Student: How can a binder grip a largely helical surface where greasy side chains lie among charged ones that favor water? The target is a phage tail assembly chaperone-like domain-containing protein from Enterobacteriaceae.

Its sequence: MGKVNWVSEKSVKAEEVRAKRNILLADSDWRILPDAPGDKTAWSAYRQGLRDLPEQDGFPENVYWPVIPADEHSSAV

The starting 76-residue minibinder: SEENVRAFERLASIIESVVLEGPTRRTVLAALQILDEFYRRGMNQDGVSEGDRRMYRRIHREKRDRLDEILRERLQ

In silico complex, binder last:
């Protein structure tokens, strides 16, 4: 049923936004683990903003990206 | 079609740009998975010409090689 025509400009733009969102979600998965350092409330809000991007009125052409929280303990992993 | 191949190239370039802005093992691994998914979807579309298939393969190989290189050389 969900045949996506990714050749349309709007459909391609939506895929681009979702791809970036998914990479950023993957990069922040560890931040909300029980043993992770940092502000879990801020990271949870950031991740919720990422998940809600498709709900923005301007999606996909004009989206507001949530601001990544300050990182007190940088990790290279 | 040529439009689909161009869209794939755009998506692949966006994925690479996101990685380059913050290259971590997690971002590279997620980008590789997404790149492979877009490649598979493009190749499985109805009516894909052999010329388009060659372009999909070329773009996929080039972008995958770049992401693999980042993983090996920068993120040990």
């Amino acid at each position: 049923m969900g045949k996506v025509n990714w050749v349309s400009e709007k459909s391609v733009k939506a895929e681009e936004v979702r791809a970036k969102r998914n990479i950023l979600l993957a990069d922040s998965d560890w931040r909300i683990l029980p043993d992770a350092p940092g502000d879990k409330t801020a990271w949870s809000a950031y991740r919720q903003g990422l998940r809600d991007l498709p709900e923005q009125d301007g999606f996909p052409e004009n989206v507001y990206w949530p601001v990544i929280p300050a990182d007190e303990h940088s990790s290279a992993v | 079609s040529e439009e689909n191949v161009r869209a794939f190239e755009r998506l692949a370039s966006i994925i690479e740009s996101v990685v380059l802005e913050g290259p971590t093992r997690r971002t590279v691994l997620a980008a590789l998975q997404i790149l492979d998914e877009f490649y598979r979807r493009g190749m499985n579309q109805d009516g894909v010409s052999e010329g388009d298939r060659r372009m999909y393969r070329r773009i996929h190989r080039e972008k995958r090689d770049r992401l693999d290189e980042i993983l090996r050389e920068r993120l040990q």

Tutor: It has to cover nonpolar patches while leaving the charges with water or a partner. All structures and binding changes here are computed rather than measured, reflecting how a model rates each mutant's interface.

Student: I'll write every swap in binder numbering and compare it with the reference, the best design so far. What does p.Phe8Tyr + p.Leu11Phe do?

Tutor: Both original residues, in helix 1, rest on target Trp6, and Leu11 also meets target Glu15 and Glu16. Computed binding drops sharply, leaving no reliable bound structure. Extra bulk may crowd this patch.

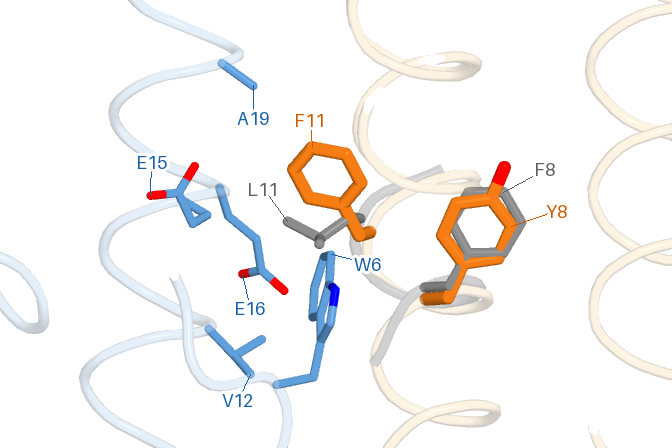
The swaps p.Phe8Tyr + p.Leu11Phe, old side chains gray and new ones orange, with target Trp6, Glu15 and Glu16 in blue. Each close-up shows one of several predicted models, with close polar atoms joined by dashes; the text counts only contacts that most of the models share.

Student: And p.Ile15Trp + p.Ile34Leu?

Tutor: Binder Ile34, in helix 2, lies against target Ala19 and Ile23, which Ile15 grazes from helix 1. The mutant ranks far worse. Its placement is uncertain, but the new shapes may fit poorly between the helices.

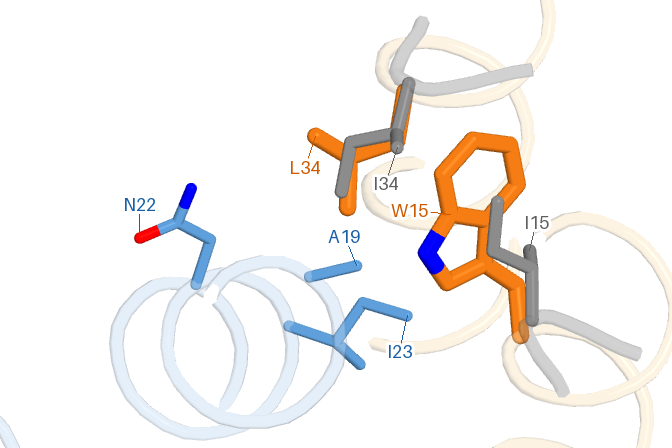
The swaps p.Ile15Trp + p.Ile34Leu with target Ala19, Asn22 and Ile23.

Student: What about p.Leu11Lys + p.Ile14Val?

Tutor: Binder Leu11 and Ile14 share target Glu16 as a neighbor. Predicted binding is much weaker, with no dependable pose. Even near acids, partly burying a lysine may be costly, and valine offers less surface.

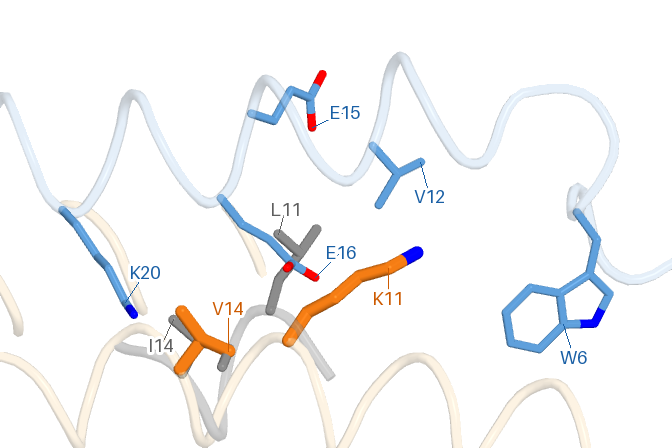
The swaps p.Leu11Lys + p.Ile14Val with target Trp6, Glu15 and Glu16.

Student: How does p.Arg26Glu + p.Ala30Ile fare?

Tutor: In binder helix 2, Arg26 lies along target Ala26, Asp27 and Trp30, while Ala30 touches target Ile23. The pair is expected to hurt badly. With no trustworthy complex, repulsion from target Asp27 and crowding remain guesses.

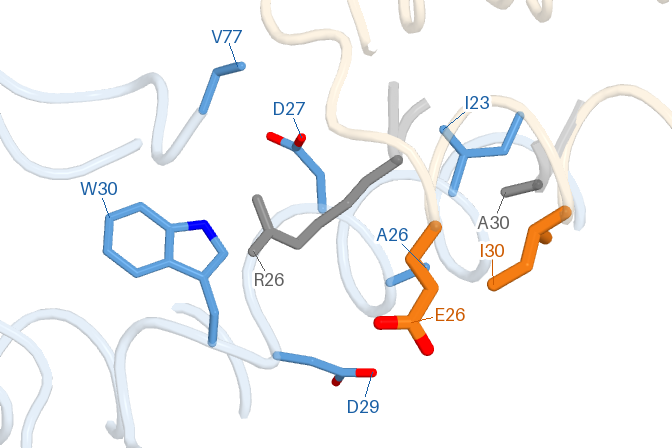
The swaps p.Arg26Glu + p.Ala30Ile with target Ile23, Asp27 and Trp30.

Student: And p.Thr24Leu + p.Arg25Met?

Tutor: The binder's loop residue Thr24 hydrogen-bonds to target Asp27; its Arg25, starting helix 2, has no steady partner. Computed binding falls steeply and the pose is unresolved. Leucine's lack of a hydroxyl may contribute.

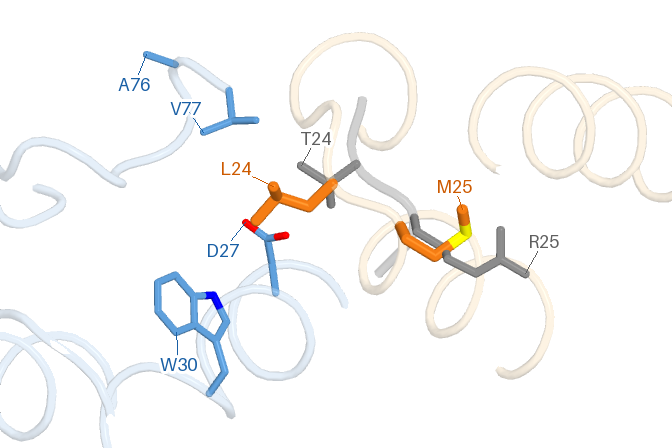
The swaps p.Thr24Leu + p.Arg25Met with target Asp27 and Trp30.

Student: What happens with p.Phe8Tyr + p.Arg10Ile?

Tutor: Binder Phe8 touches target Trp6, and Arg10 forms salt bridges with target Glu9 and Glu16. This ranks far worse, without a convincing pose. Isoleucine cannot pair with acids, though tyrosine, present in an earlier loss, is also suspect.

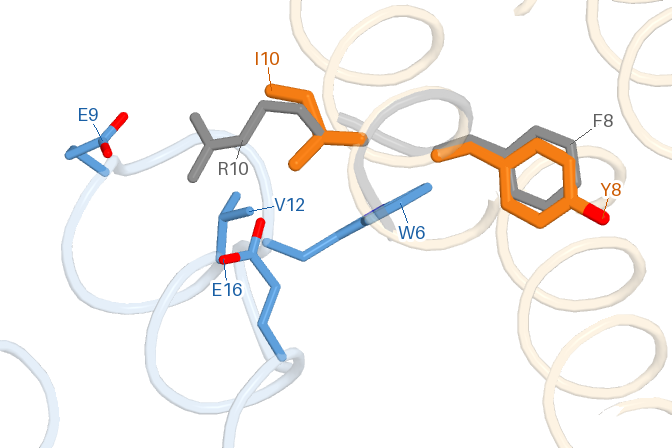
The p.Phe8Tyr + p.Arg10Ile mutant laid onto the reference pose, with target Trp6, Glu9 and Glu16.

Student: And p.Leu11Gln + p.Ile14Trp?

Tutor: Binder Leu11 spans target Trp6, Glu15 and Glu16, and Ile14 also meets that Glu16. The swaps are predicted to be very damaging. No clear arrangement emerges; added polarity or bulk could be responsible.

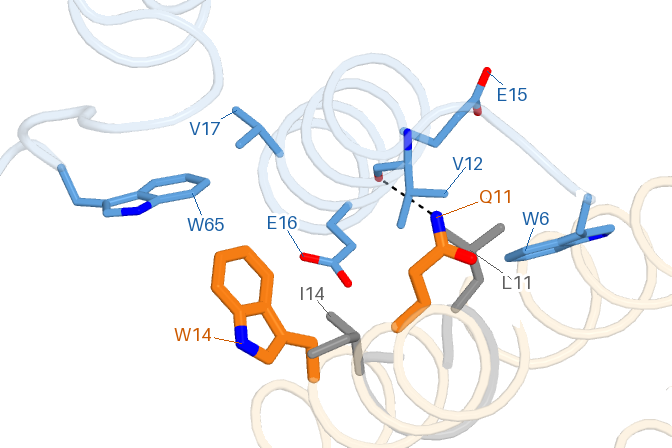
The swaps p.Leu11Gln + p.Ile14Trp with target Trp6, Glu15 and Glu16.

Student: What of p.Asn4His + p.Arg26Leu?

Tutor: Binder Asn4, early in helix 1, touches target Val7, while Arg26 covers target Ala26, Asp27 and Trp30. Predicted binding is far weaker and the docking uncertain. Losing positive charge beside target Asp27 is one possible cause.

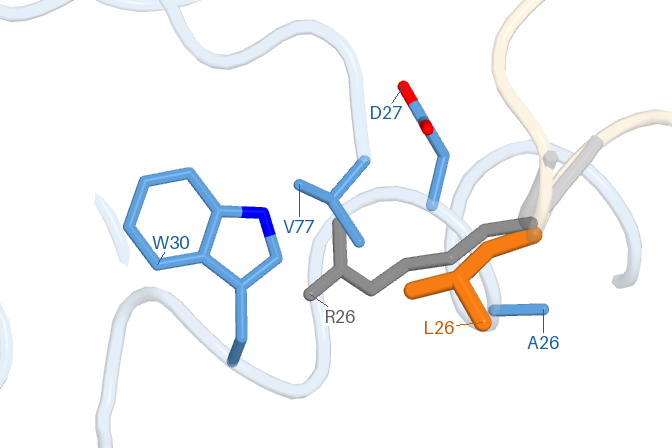
The swap p.Arg26Leu laid onto the reference pose, with target Ala26, Asp27 and Trp30.

Student: How about p.Thr27Ala + p.Gln33Arg?

Tutor: In binder helix 2, Thr27 meets target Ile23 and Asp27; Gln33 has no lasting contact. Computed binding goes up, making this the reference. Binder Ala27 still touches target Asp27, Thr24 now nestles against it too, and Arg33 brushes target Ala26. Small, helix-friendly alanine may allow a closer fit, but neither swap is isolated.

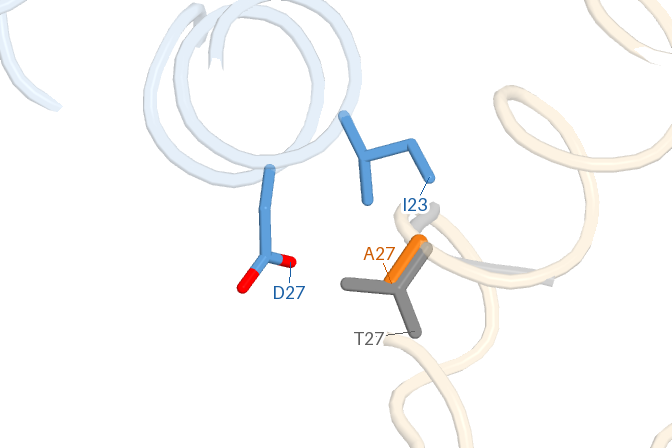
The swap p.Thr27Ala with target Ile23 and Asp27.

Student: And p.Arg74Val?

Tutor: Binder Arg74, in helix 3, has no regular target partner. The ranking holds about level, so the reference stays. Valine finds no partner either. Elsewhere, binder Ile34 gains target Ala19 and Leu11 loses target Trp6, with no evident net effect.

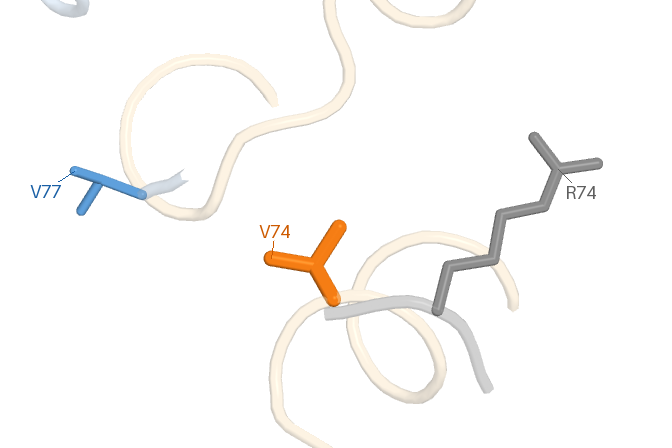
The swap p.Arg74Val with target Val77, the old binder laid onto the new pose.

Student: What does p.Ile14His + p.Glu16Val do?

Tutor: Binder Ile14 leans on target Glu16; the binder's own Glu16, also in helix 1, makes no steady contact. The mutant ranks better and becomes the reference. His14 keeps the contact and hydrogen-bonds to target Glu16's backbone. Binder Leu11 gains target Val12, and Glu21 forms a salt bridge with target Lys20. A polar residue may suit this charged neighborhood, though either swap could contribute.

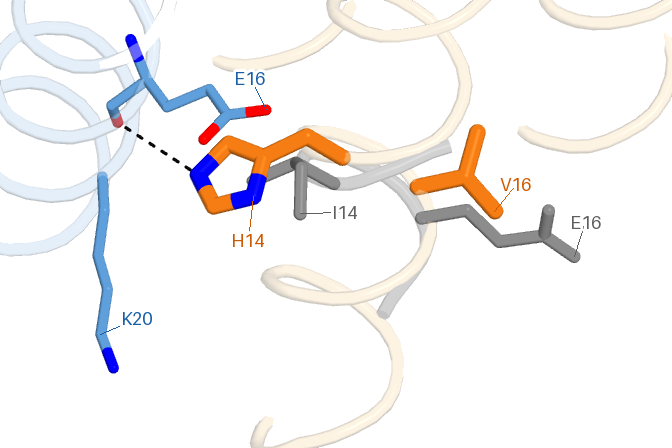
The swaps p.Ile14His + p.Glu16Val with target Glu16 and Lys20.

Student: And p.Asn4Trp + p.Leu11Ser?

Tutor: Binder Asn4 skims target Asn5, Trp6 and Val7; Leu11 sits among target Trp6, Val12, Glu15 and Glu16. Computed binding plunges. Trp4 presses on the stretch asparagine skimmed and hydrogen-bonds to target Asn5's backbone, but Ser11 merely grazes target Val12, and binder Ala7 and Phe8 leave target Trp6. The lost packing probably outweighs the gain.

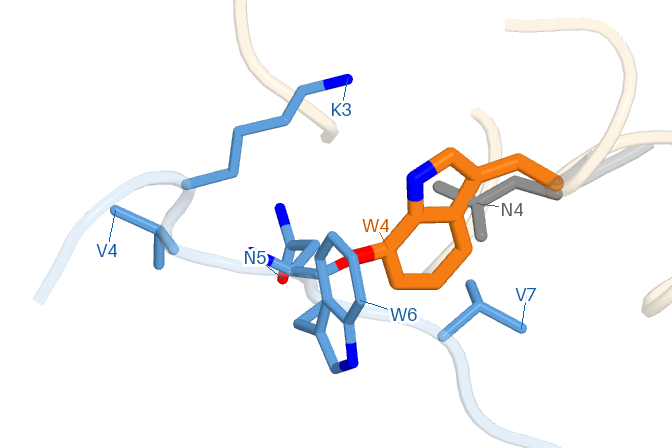
The swap p.Asn4Trp with target Asn5, Trp6 and Val7.

Student: What about p.Arg74Glu?

Tutor: Binder Arg74 still lacks a stable contact. Charge reversal is predicted to be tolerated, leaving the reference unchanged. Glutamate engages nothing steadily either, suggesting a position outside the interface.

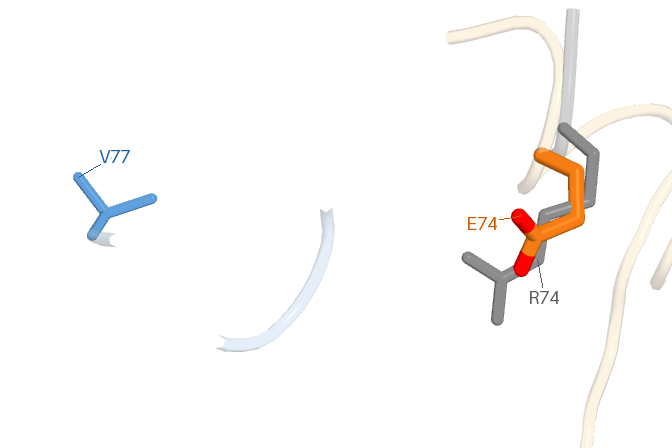
The swap p.Arg74Glu with target Val77.

Student: And p.His14Lys + p.Arg41Leu?

Tutor: Binder His14 bonds to target Glu16's backbone; Arg41, in helix 2, pairs with target Glu15 and touches target Val4 and Trp6. Predicted binding is about the same, and the reference stands. Lys14 keeps the contact without the bond, Leu41 meets target Gly2 and Val4, and binder Arg10 settles against target Glu16. New packing may offset the lost polar links.

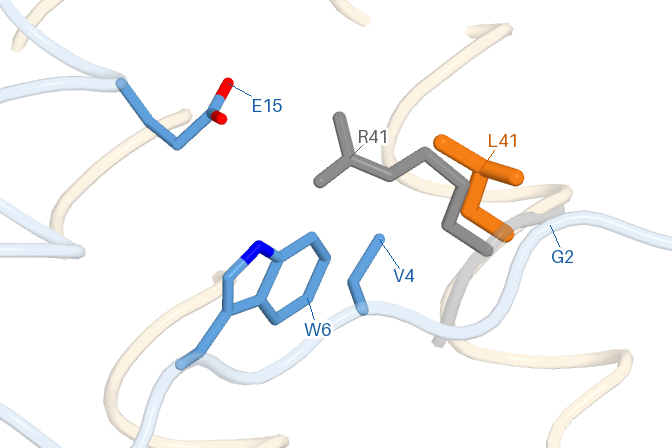
The swap p.Arg41Leu with target Gly2, Val4, Trp6 and Glu15.

Student: How does p.Leu11Tyr + p.Gln45Met fare?

Tutor: Binder Leu11 occupies its patch beside target Trp6, and loop residue Gln45 touches target Val4. The mutant ranks worse. Tyr11 keeps target Val12 and Glu15 but loses Trp6 and Glu16, and Met45 disengages, although binder Ile34 gains target Asn22. A flat ring may fit less well than branched leucine.

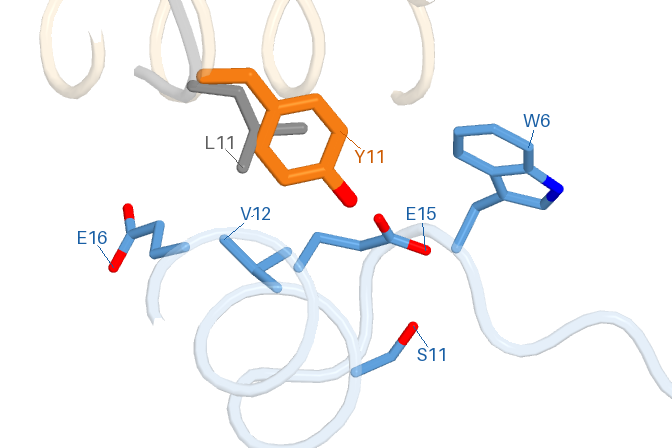
The swap p.Leu11Tyr with target Trp6, Val12, Glu15 and Glu16.

Student: And p.Val18Ile + p.Arg26Trp?

Tutor: Binder Val18, in helix 1, contacts target Lys20 and Ile23; Arg26 lies over target Asp27 and Trp30. The pair is expected to hurt greatly. Ile18 keeps its partners and binder Ala31 gains target Ile23, but Trp26 retains only target Trp30, and binder Glu21 loses its salt bridge. Again, removing positive charge near target Asp27 may matter.

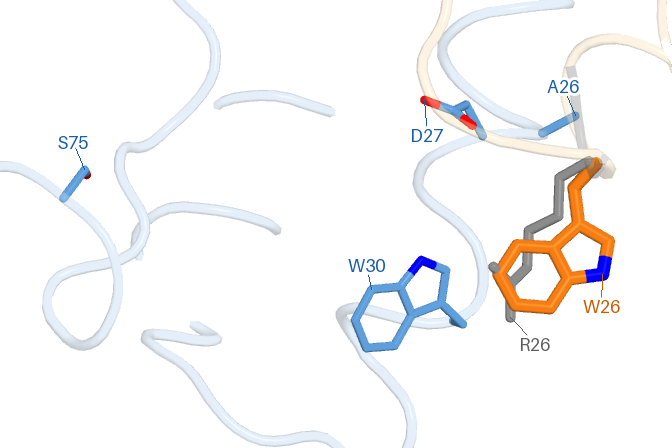
The swap p.Arg26Trp with target Asp27 and Trp30.

Student: What about p.Gly22Arg?

Tutor: Binder Gly22, in the loop after helix 1, has no consistent contact. Predicted binding is stronger, and this becomes the reference. Arg22 forms a salt bridge with target Asp27 and rests on target Ile68, apparently outweighing repulsion from nearby target Arg31.

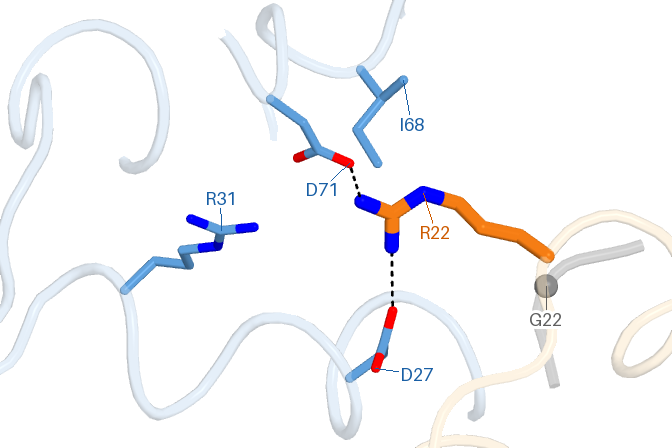
The swap p.Gly22Arg with target Asp27, Arg31 and Ile68.

Student: And p.Arg22Lys + p.Phe38Tyr?

Tutor: Binder Arg22 holds target Asp27 and Ile68; Phe38, in helix 2, covers target Trp6, Glu15 and Ala19. Computed binding hardly moves, so the reference remains. Lys22 pairs with target Asp27 and Glu72, and Tyr38 hydrogen-bonds to target Glu15. These links may balance lost packing, including binder Leu11 on target Val12 and Ala30 on target Ile23.

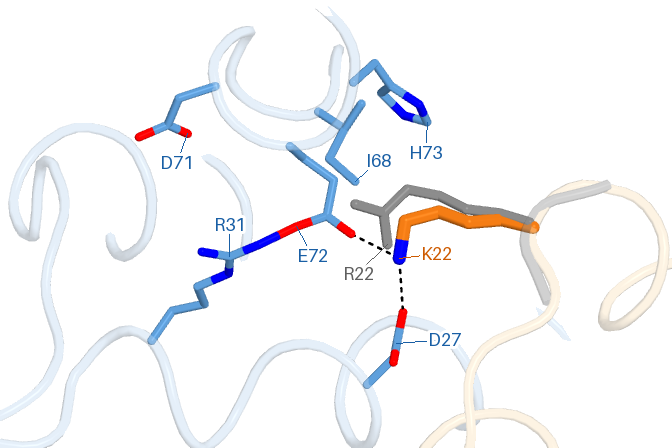
The swap p.Arg22Lys with target Asp27, Ile68 and Glu72.

Student: What does p.Thr24Ser + p.Phe38Leu do?

Tutor: Binder Thr24 bonds to and rests on target Asp27; Phe38 covers target Trp6, Glu15 and Ala19. The mutant ranks about equal and is not carried forward. Ser24 preserves the hydrogen bond and Leu38 still meets target Trp6, which may suffice.

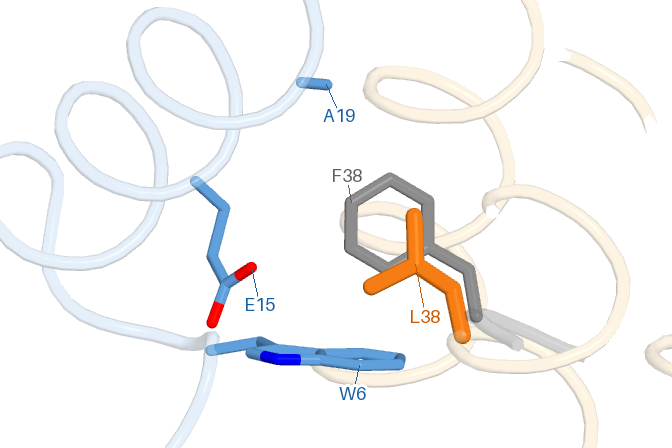
The swap p.Phe38Leu with target Trp6, Glu15 and Ala19.

Student: Which design ranks best overall?

Tutor: The one carrying p.Ile14His + p.Glu16Val + p.Gly22Arg + p.Thr27Ala + p.Gln33Arg. It ranks far better than the start, with a confidently predicted interface.

Its sequence: SEENVRAFERLASHIVSVVLERPTRRAVLAALRILDEFYRRGMNQDGVSEGDRRMYRRIHREKRDRLDEILRERLQ

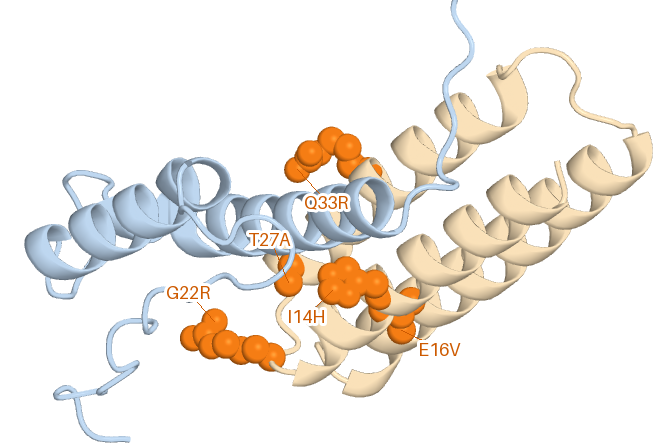
The whole final complex, target pale blue and binder pale orange, with side chains that differ from the start as orange spheres.

Student: So what does this target want from a binder?

Tutor: The predictions favor nonpolar cover for target Trp6 from binder Phe8 and Leu11, and for target Ile23 from binder Val18, Ala30 and Ile34. Complementary charges flank these patches: binder Arg10 meets target Glu9 and Glu16, and binder Glu21 meets target Lys20. Around target Asp27, they favor arginine or lysine at binder position 22, a hydroxyl at 24, arginine at 26 and perhaps a small residue at 27.

There is predicted latitude elsewhere on the binder, with histidine or lysine at 14, phenylalanine, tyrosine or leucine at 38, and arginine or leucine at 41. Only p.Gly22Arg shows a computed gain on its own, and every loss involves paired swaps, so individual blame is uncertain. Still, the predictions most consistently favor keeping binder Leu11 and Arg26: avoid aromatic or polar replacements for the leucine, and neutral or acidic ones for the arginine.